The target is plastocyanin.

Target sequence: MLRKSGLLALALAGHAAPLHAEEHYVLMMGAGYFPDVVYPVVGDTVRFVNSGDAAMMATATDGSWTTGSLPPEAVYILPVTEGLTQEYTNGLSLESDSFVSGVIDHANRAPIELENNQ

Starting nanobody binder, numbered sequentially along the chain: QVQLQESGGGLVQAGGSLRLSCAASGYTISNYVVGWYRQAPGKEREFVAAIKSDGRTYYADSVKGRFTISRDNAKNTVYLQMNSLKPEDTAVYYCAAKNSSDDKFSSYWGQGTQVTVSS

The two are predicted to dock like this:
């Protein structure tokens, strides 16, 4: 007979029900990221897939994380941790015509396209 | 400006099929990547499938083998054929489009269509 079975379940319920980790895809397309904003929660992952014809990367603006250079069709899976830097770029100069950026917004929920869903 | 309209949602029994449509107006979608996303109650929006202008397709692992994305450029429409539906496929399905050559941050989103799969 387990003496502590009920206490463990209650402790988990006290901190919110466990959520299943979700995977958020970002297609890297050379000229941008699709979608350019994702809304994971801490514990989810972001799956970067290079769907373009040339190598591309996603690199946090402060350098704290990077996919590295991904060849076409390559995949990188980024864990979403507390404090993960949200803004990233393709690593090119801001002056480049090919500079692109994206956002991993783990602080807010995705809008339900409020302007379009009214 | 691109406008997207989803249709084809509804109530279906588990094991059934539905075909969603995403009709575009304002511009031809032939130069766009078009994707389907879904959001179930209490969950964040998740990727389902995408099709590029060159016809390459991408699927989330949870739908691979059951869902097929296709495009008809003459009708300016992208389809999501959903077979072998399961209760966990219940969600609002959104289409989204992005022109890979024009706007670095612009994606266009439809208003969503409800899919409900009953046991």
């Amino acid at each position: 007979m387990l003496r502590k079975s009920g206490l463990l379940a209650l402790a988990l319920a006290g901190h919110a029900a466990p959520l299943h980790a979700e995977e958020h895809y970002v297609l890297m397309m050379g000229a941008g990221y699709f979608p350019d904003v994702v809304y994971p929660v801490v514990g989810d992952t972001v799956r970067f897939v290079n769907s373009g014809d040339a190598a591309m990367m996603a690199t946090a603006t402060d350098g704290s994380w990077t996919t590295g250079s991904l060849p076409p069709e390559a995949v990188y899976i980024l864990p979403v941790t507390e404090g993960l830097t949200q803004e990233y770029t393709n690593g090119l100069s801001l002056e480049s015509d090919s500079f692109v950026s994206g956002v991993i917004d783990h602080a807010n929920r995705a809008p339900i396209e409020l302007e379009n869903n009214q | 400006q691109v406008q997207l309209q989803e249709s084809g949602g509804g109530l279906v029994q588990a094991g059934g099929s539905l075909r969603l449509s995403c009709a575009a107006s304002g511009y031809t979608i032939s130069n766009y990547v078009v994707g389907w996303y879904r959001q179930a109650p209490g969950k964040e929006r998740e990727f389902v499938a995408a099709i590029k202008s060159d016809g390459r397709t991408y699927y989330a692992d949870s739908v691979k083998g059951r869902f097929t994305i296709s495009r008809d450029n003459a009708k300016n429409t992208v389809y999501l054929q959903m077979n072998s539906l399961k209760p966990e496929d219940t969600a609002v399905y959104y289409c989204a489009a992005k022109n890979s050559s024009d706007d670095k941050f612009s994606s266009y989103w439809g208003q969503g269509t409800q899919v409900t799969v009953s046991s």

All structures here are computed models of the target with its binder, and all binding outcomes are predictions drawn from them, not measurements.

## Mutant 1: V33Y

Swapping in V33Y is predicted to weaken binding relative to the starting design, which serves as the baseline. Binder Val33, in CDR1, rests against the hydrophobic side chains of target Met29 and Phe34. Tyrosine adds a ring and a hydroxyl, but the mutant cannot be placed reliably on the target, so the cause of the loss in this sequence context is unclear. The baseline stands.

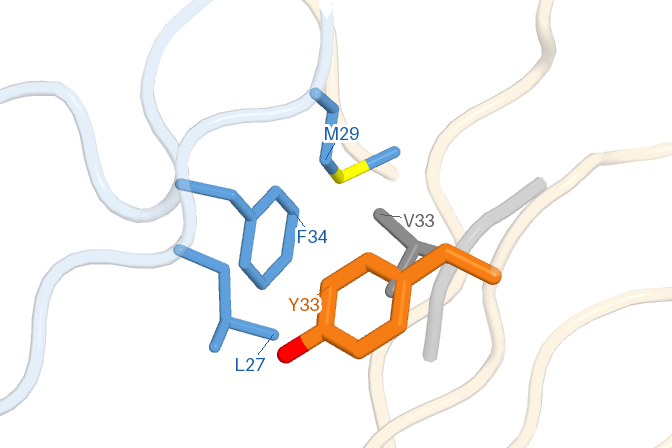
The V33Y site with target Leu27, Met29 and Phe34, showing the old side chain in gray, the new one in orange and target residues in blue. Throughout, dashed lines are the polar contacts of just the one model drawn; a bond that most other predictions lack is treated as absent in the text.

## Mutant 2: Y58F, S100N, K104F

With Y58F, S100N and K104F, predicted binding deteriorates versus the baseline. Binder Tyr58, in CDR2, lies against target Leu27, Val49, Ser51 and Glu73 and hydrogen-bonds to Glu73. In CDR3, Ser100 grazes target Met29 and Ala31, while Lys104 has no lasting contact. Losing the Tyr58 hydroxyl is a plausible cost, but the mutant's pose is uncertain and the replacements cannot be separated. None is kept.

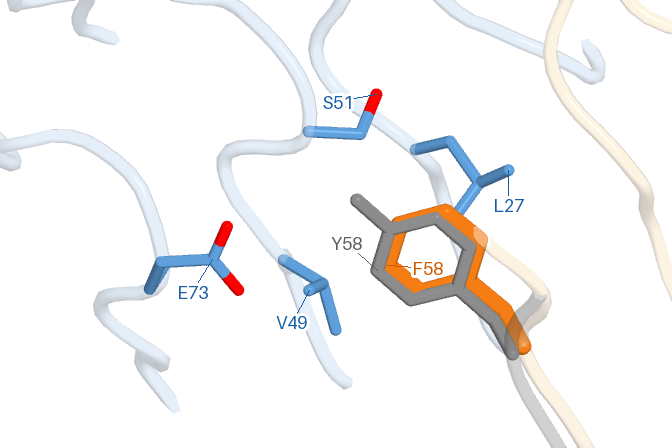
The Y58F site with target Leu27, Val49, Ser51 and Glu73.

## Mutant 3: S106L

The modeled interface for S106L is likely about as good as the baseline's. Binder Ser106, in CDR3, only brushes target Asp36, and leucine finds no steady partner for its hydrophobic side chain. Packing also lapses between binder Tyr58 and target Glu73, and between binder Phe105 and target Asp36, at no evident cost. Ser106 stays.

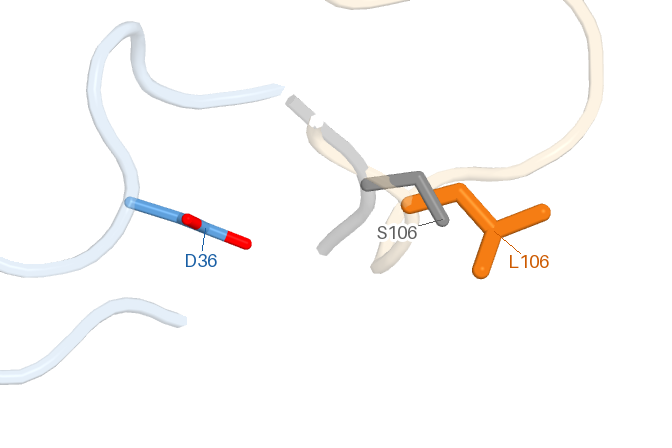
The S106L site with target Asp36.

## Mutant 4: V33E, S100G

Calculations indicate that V33E with S100G disfavors complex formation relative to the baseline. Glutamate puts a charge where binder Val33 meets nonpolar target Met29 and Phe34, and glycine may loosen CDR3 near target Ala31. Either could contribute, but no dependable pose is available to distinguish them. Both are dropped.

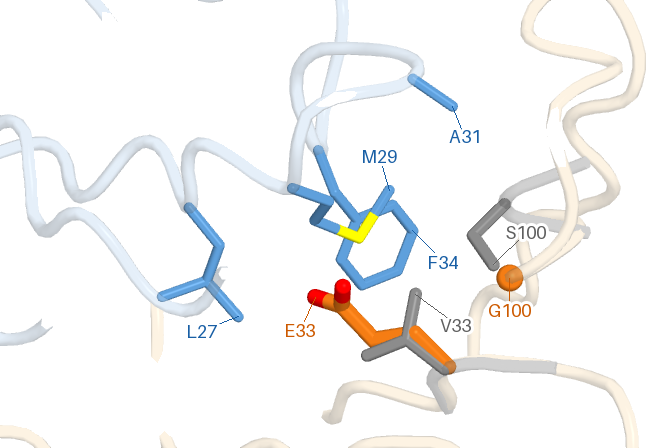
V33E and S100G, laid onto the baseline pose, with target Leu27, Met29, Ala31 and Phe34.

## Mutant 5: S100Y

For the S100Y mutant, binding is expected to be weaker than the baseline's. Binder Ser100 sits at the edge of target Met29 and Ala31, and the model does not establish where tyrosine would lie. A small polar residue may suit this part of CDR3 better than a bulky ring. Serine is retained.

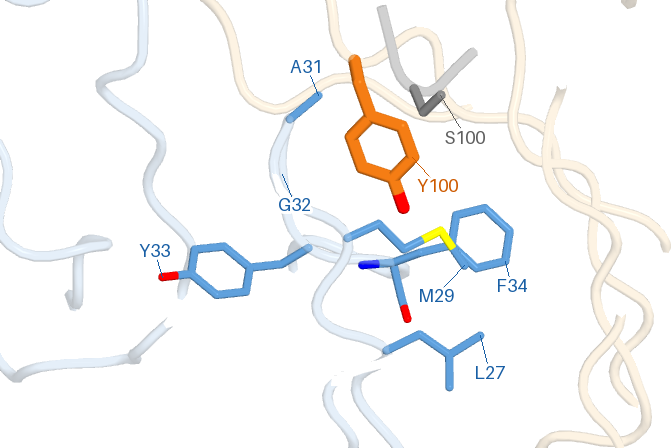
The S100Y site with target residues including Met29, Ala31 and Phe34.

## Mutant 6: R56Q

Introducing R56Q is predicted to leave the nanobody a weaker binder than the baseline. Binder Arg56, in CDR2, forms salt bridges with target Asp53 and Glu73. The mutant's pose is unresolved, but neutral glutamine cannot form either bridge, which suggests that this acidic patch favors a positive partner. The replacement is rejected.

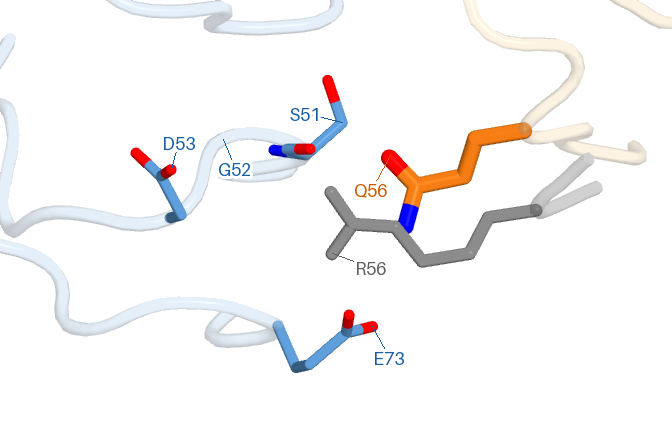
The R56Q site with target Ser51, Gly52, Asp53 and Glu73.

## Mutant 7: K104E

With K104E, computed binding falls below that of the baseline. Binder Lys104 makes no persistent target contact and the mutant has no trustworthy pose, so contacts do not explain the result. Reversing the charge could increase longer-range repulsion from this acidic target. Lys104 remains.

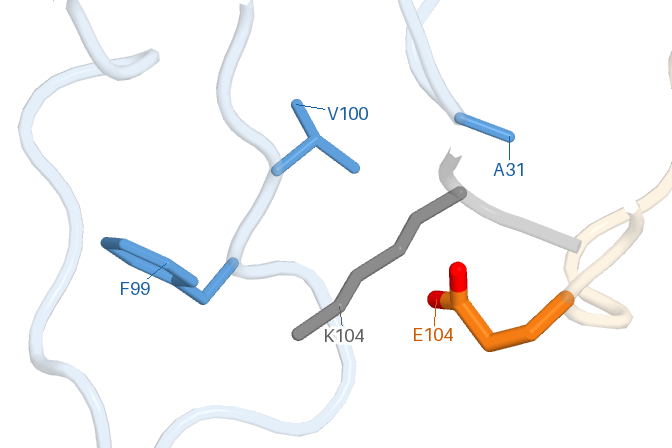
K104E, laid onto the baseline pose, with target Ala31, Phe99 and Val100.

## Mutant 8: Y58H, S100L, S106T

The predicted interface for Y58H, S100L and S106T together is likely worse than the baseline's. Histidine is smaller and more polar than binder Tyr58, so it may cover target Leu27 and Val49 less well. The two CDR3 serines make only marginal contacts before replacement. With the new geometry uncertain, no single change can be blamed, and all three are discarded.

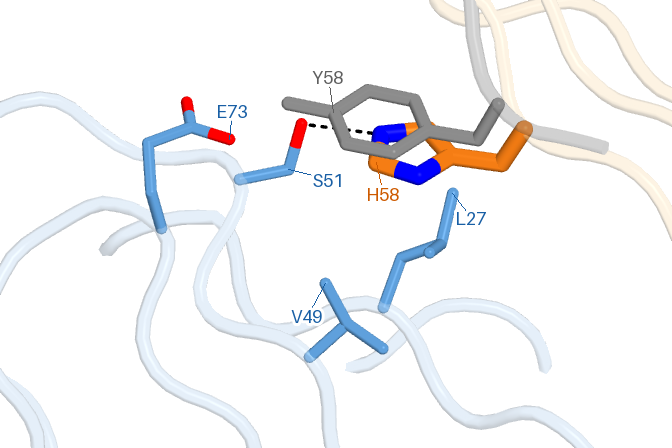
The Y58H site with target Leu27, Val49, Ser51 and Glu73.

## Mutant 9: D103S

Calculations indicate that D103S favors complex formation relative to the baseline. Binder Asp103, in CDR3, has no stable partner, whereas serine settles against target Val100. Binder Lys43 also gains packing against target Glu22, while binder Phe105 loses its packing against target Asp36. A small neutral residue is probably easier to place beside valine than a carboxylate that prefers water. This mutant becomes the baseline.

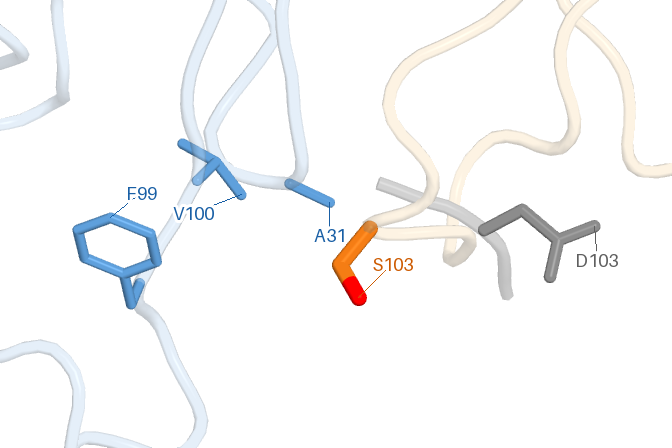
The D103S site with target Ala31, Phe99 and Val100.

## Mutant 10: S101R, S103D

For the mutant carrying S101R and S103D, binding is expected to be far weaker than the baseline's. Binder Ser101 only skims target Ala31, while binder Ser103 meets target Val100. Restoring aspartate reverses the preceding gain and probably accounts for part of the drop. The arginine's share is unknown, and the complex is not modeled with confidence. Neither replacement is kept.

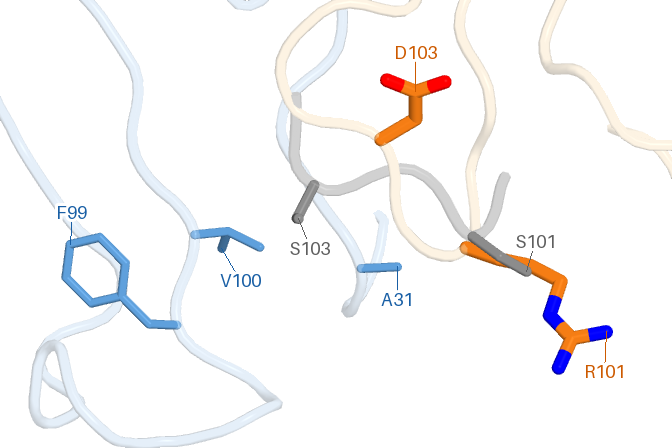
S103D and S101R, laid onto the baseline pose, with target Ala31, Phe99 and Val100.

## Mutant 11: S107E

Swapping in S107E is predicted to give a stronger binder than the baseline. Binder Ser107, in CDR3, contacts target Phe34 alone. The longer glutamate reaches along target Phe34, Pro35 and Asp36 and hydrogen-bonds to the Asp36 backbone. These gains appear to outweigh both the nearby negative charge of Asp36 and the lost packing of binder Tyr37 and Lys43 against target Phe34 and Glu22, respectively. S107E joins the baseline.

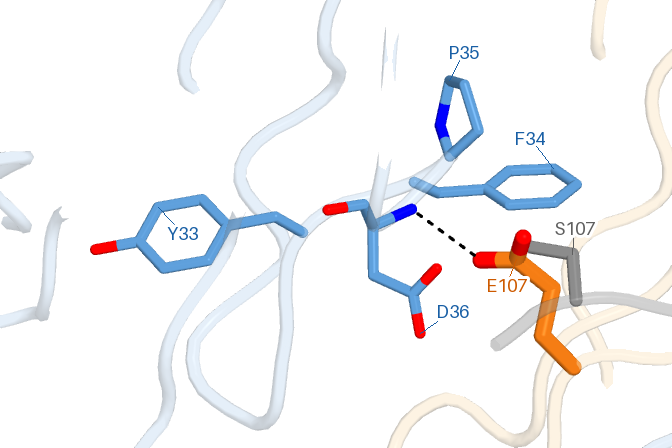
The S107E site with target Tyr33, Phe34, Pro35 and Asp36.

## Mutant 12: N99S

With N99S, predicted binding holds roughly steady versus the baseline. Asparagine and serine at this CDR3 position both make only glancing contact with target Met29, consistent with a minor role at the interface. Neighboring binder Lys98 gains contact with target Gly32 without clear benefit. The baseline keeps Asn99.

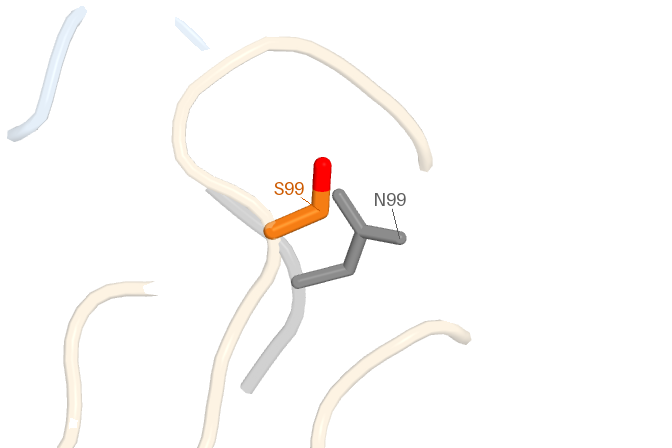
The N99S site, with no target residue close enough to be drawn.

## Mutant 13: G35F, Y58N, F105L

The modeled interface for G35F, Y58N and F105L together is likely far worse than the baseline's. Asparagine removes the binder ring that covers target Leu27, Val49 and Ser51. Phenylalanine adds considerable bulk at CDR1 Gly35, which lies just within reach of target Phe34, and leucine replaces a CDR3 ring that grazes target Gln118. Lost packing and crowding are both plausible, but no reliable pose emerges to test either. The baseline is unchanged.

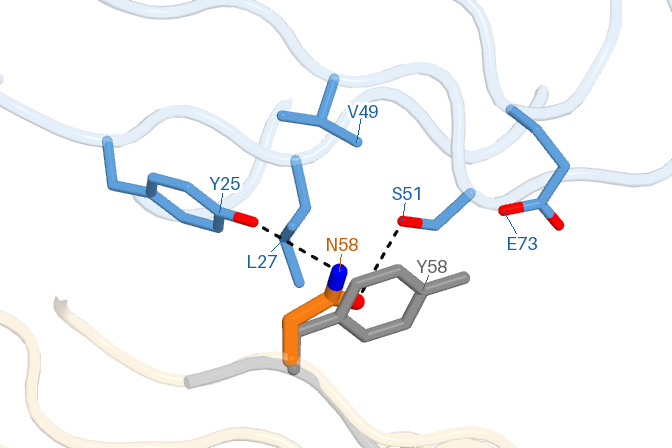
The Y58N site with target Tyr25, Leu27, Val49, Ser51 and Glu73.

## Mutant 14: K98T

Calculations indicate that K98T strongly disfavors complex formation relative to the baseline. Binder Lys98, in CDR3, runs along target Met29, Tyr33 and Phe34 and forms a salt bridge with target Asp36. Threonine has neither the long aliphatic chain nor the charge, so it probably gives up both roles, although its placement is uncertain. Lys98 is retained.

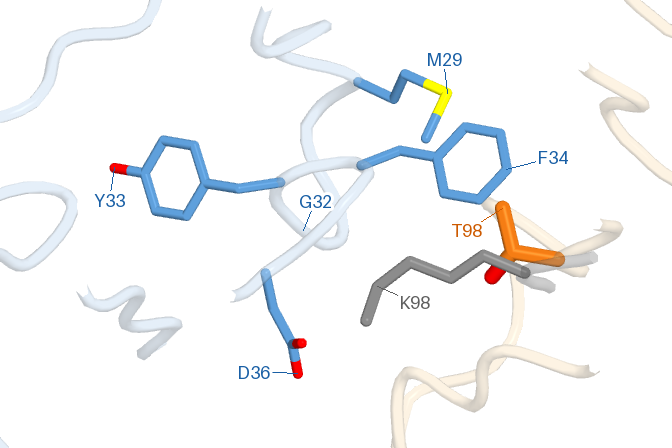
The K98T site with target Met29, Gly32, Tyr33, Phe34 and Asp36.

## Mutant 15: K52T, S101R

For the mutant carrying K52T and S101R, binding is expected to be stronger than the baseline's. Binder Lys52, in CDR2, presses against target Ser51 and hydrogen-bonds to its backbone, whereas threonine scarcely reaches it. Binder Arg101, like the serine before it, only brushes target Ala31. The contacts do not explain the gain, and neither replacement can be credited alone. Both enter the baseline.

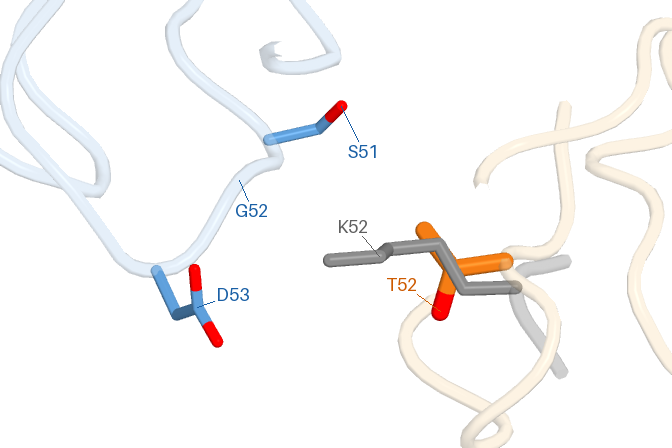
The K52T site with target Ser51, Gly52 and Asp53.

## Mutant 16: T28S, V33Y, R56K

Introducing T28S, V33Y and R56K is predicted to strengthen binding over the baseline. Binder Tyr33 keeps valine's contacts with target Met29 and Phe34, extends to Leu27 and Ser51, and hydrogen-bonds to both the side chain and backbone of Ser51. Binder Lys56 preserves what arginine does in this baseline, a salt bridge to target Glu73 and a hydrogen bond to the Ser51 backbone. CDR1 position 28 has no steady contact either way. Elsewhere, binder Glu107 firms up its packing against target Asp36, and binder Trp109 loses its packing against target Pro35.

V33Y alone is unfavorable in the starting design, so context evidently matters. The shorter binder Thr52 may leave room for tyrosine beside target Ser51, though no mutant isolates this effect. All three replacements are kept.

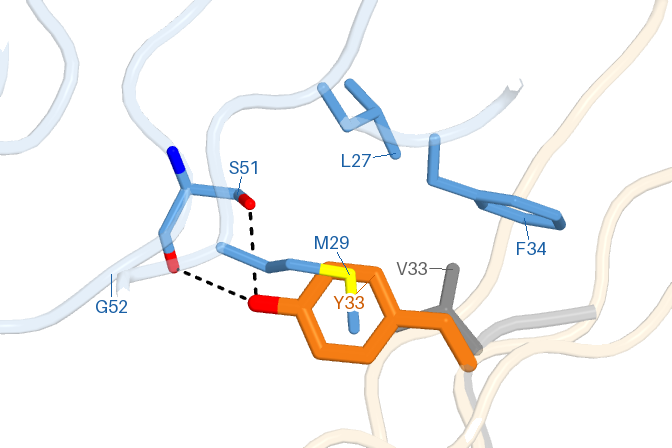
The V33Y site with target Leu27, Met29, Phe34, Ser51 and Gly52.

## Overall design

Mutant 16 is the best design overall, carrying T28S, V33Y, K52T, R56K, S101R, D103S and S107E. It is predicted to bind far better than the start, and its interface is modeled with confidence.

Final sequence: QVQLQESGGGLVQAGGSLRLSCAASGYSISNYYVGWYRQAPGKEREFVAAITSDGKTYYADSVKGRFTISRDNAKNTVYLQMNSLKPEDTAVYYCAAKNSRDSKFSEYWGQGTQVTVSS

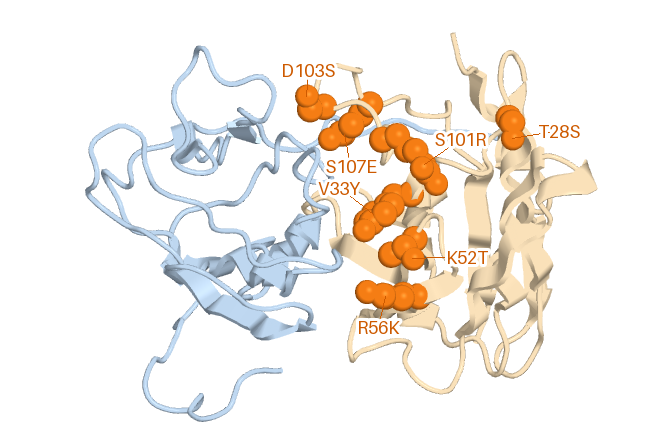
The whole final complex, with the target in pale blue, the binder in pale orange and side chains that differ from the start as orange spheres.

## What the predictions favor

The predictions favor a binder that covers the nonpolar surface of target Leu27, Met29, Phe34 and Val49 while pairing with the polar groups around it. Binder Tyr58 and, in a suitable context, Tyr33 each supply a ring for packing and hydrogen bonding, to target Glu73 and Ser51 respectively. Binder Lys98 combines a long nonpolar stem with a positive tip for target Asp36. Binder position 56 suits lysine or arginine opposite target Glu73, position 107 a glutamate that reaches the target Asp36 backbone, and position 103 a small neutral serine. Framework Tyr37 and Phe47 add aromatic packing against target Pro35 and Tyr25.

The predictions argue against a short neutral residue at binder position 98, loss of charge at 56, tyrosine at 100 and acidic residues at 103 or 104. Every mutant lacking binder Tyr58 also fares worse, though always with other replacements present. Negative charge is best judged site by site on this acidic target, since it appears acceptable where the side chain also gains packing and a hydrogen bond.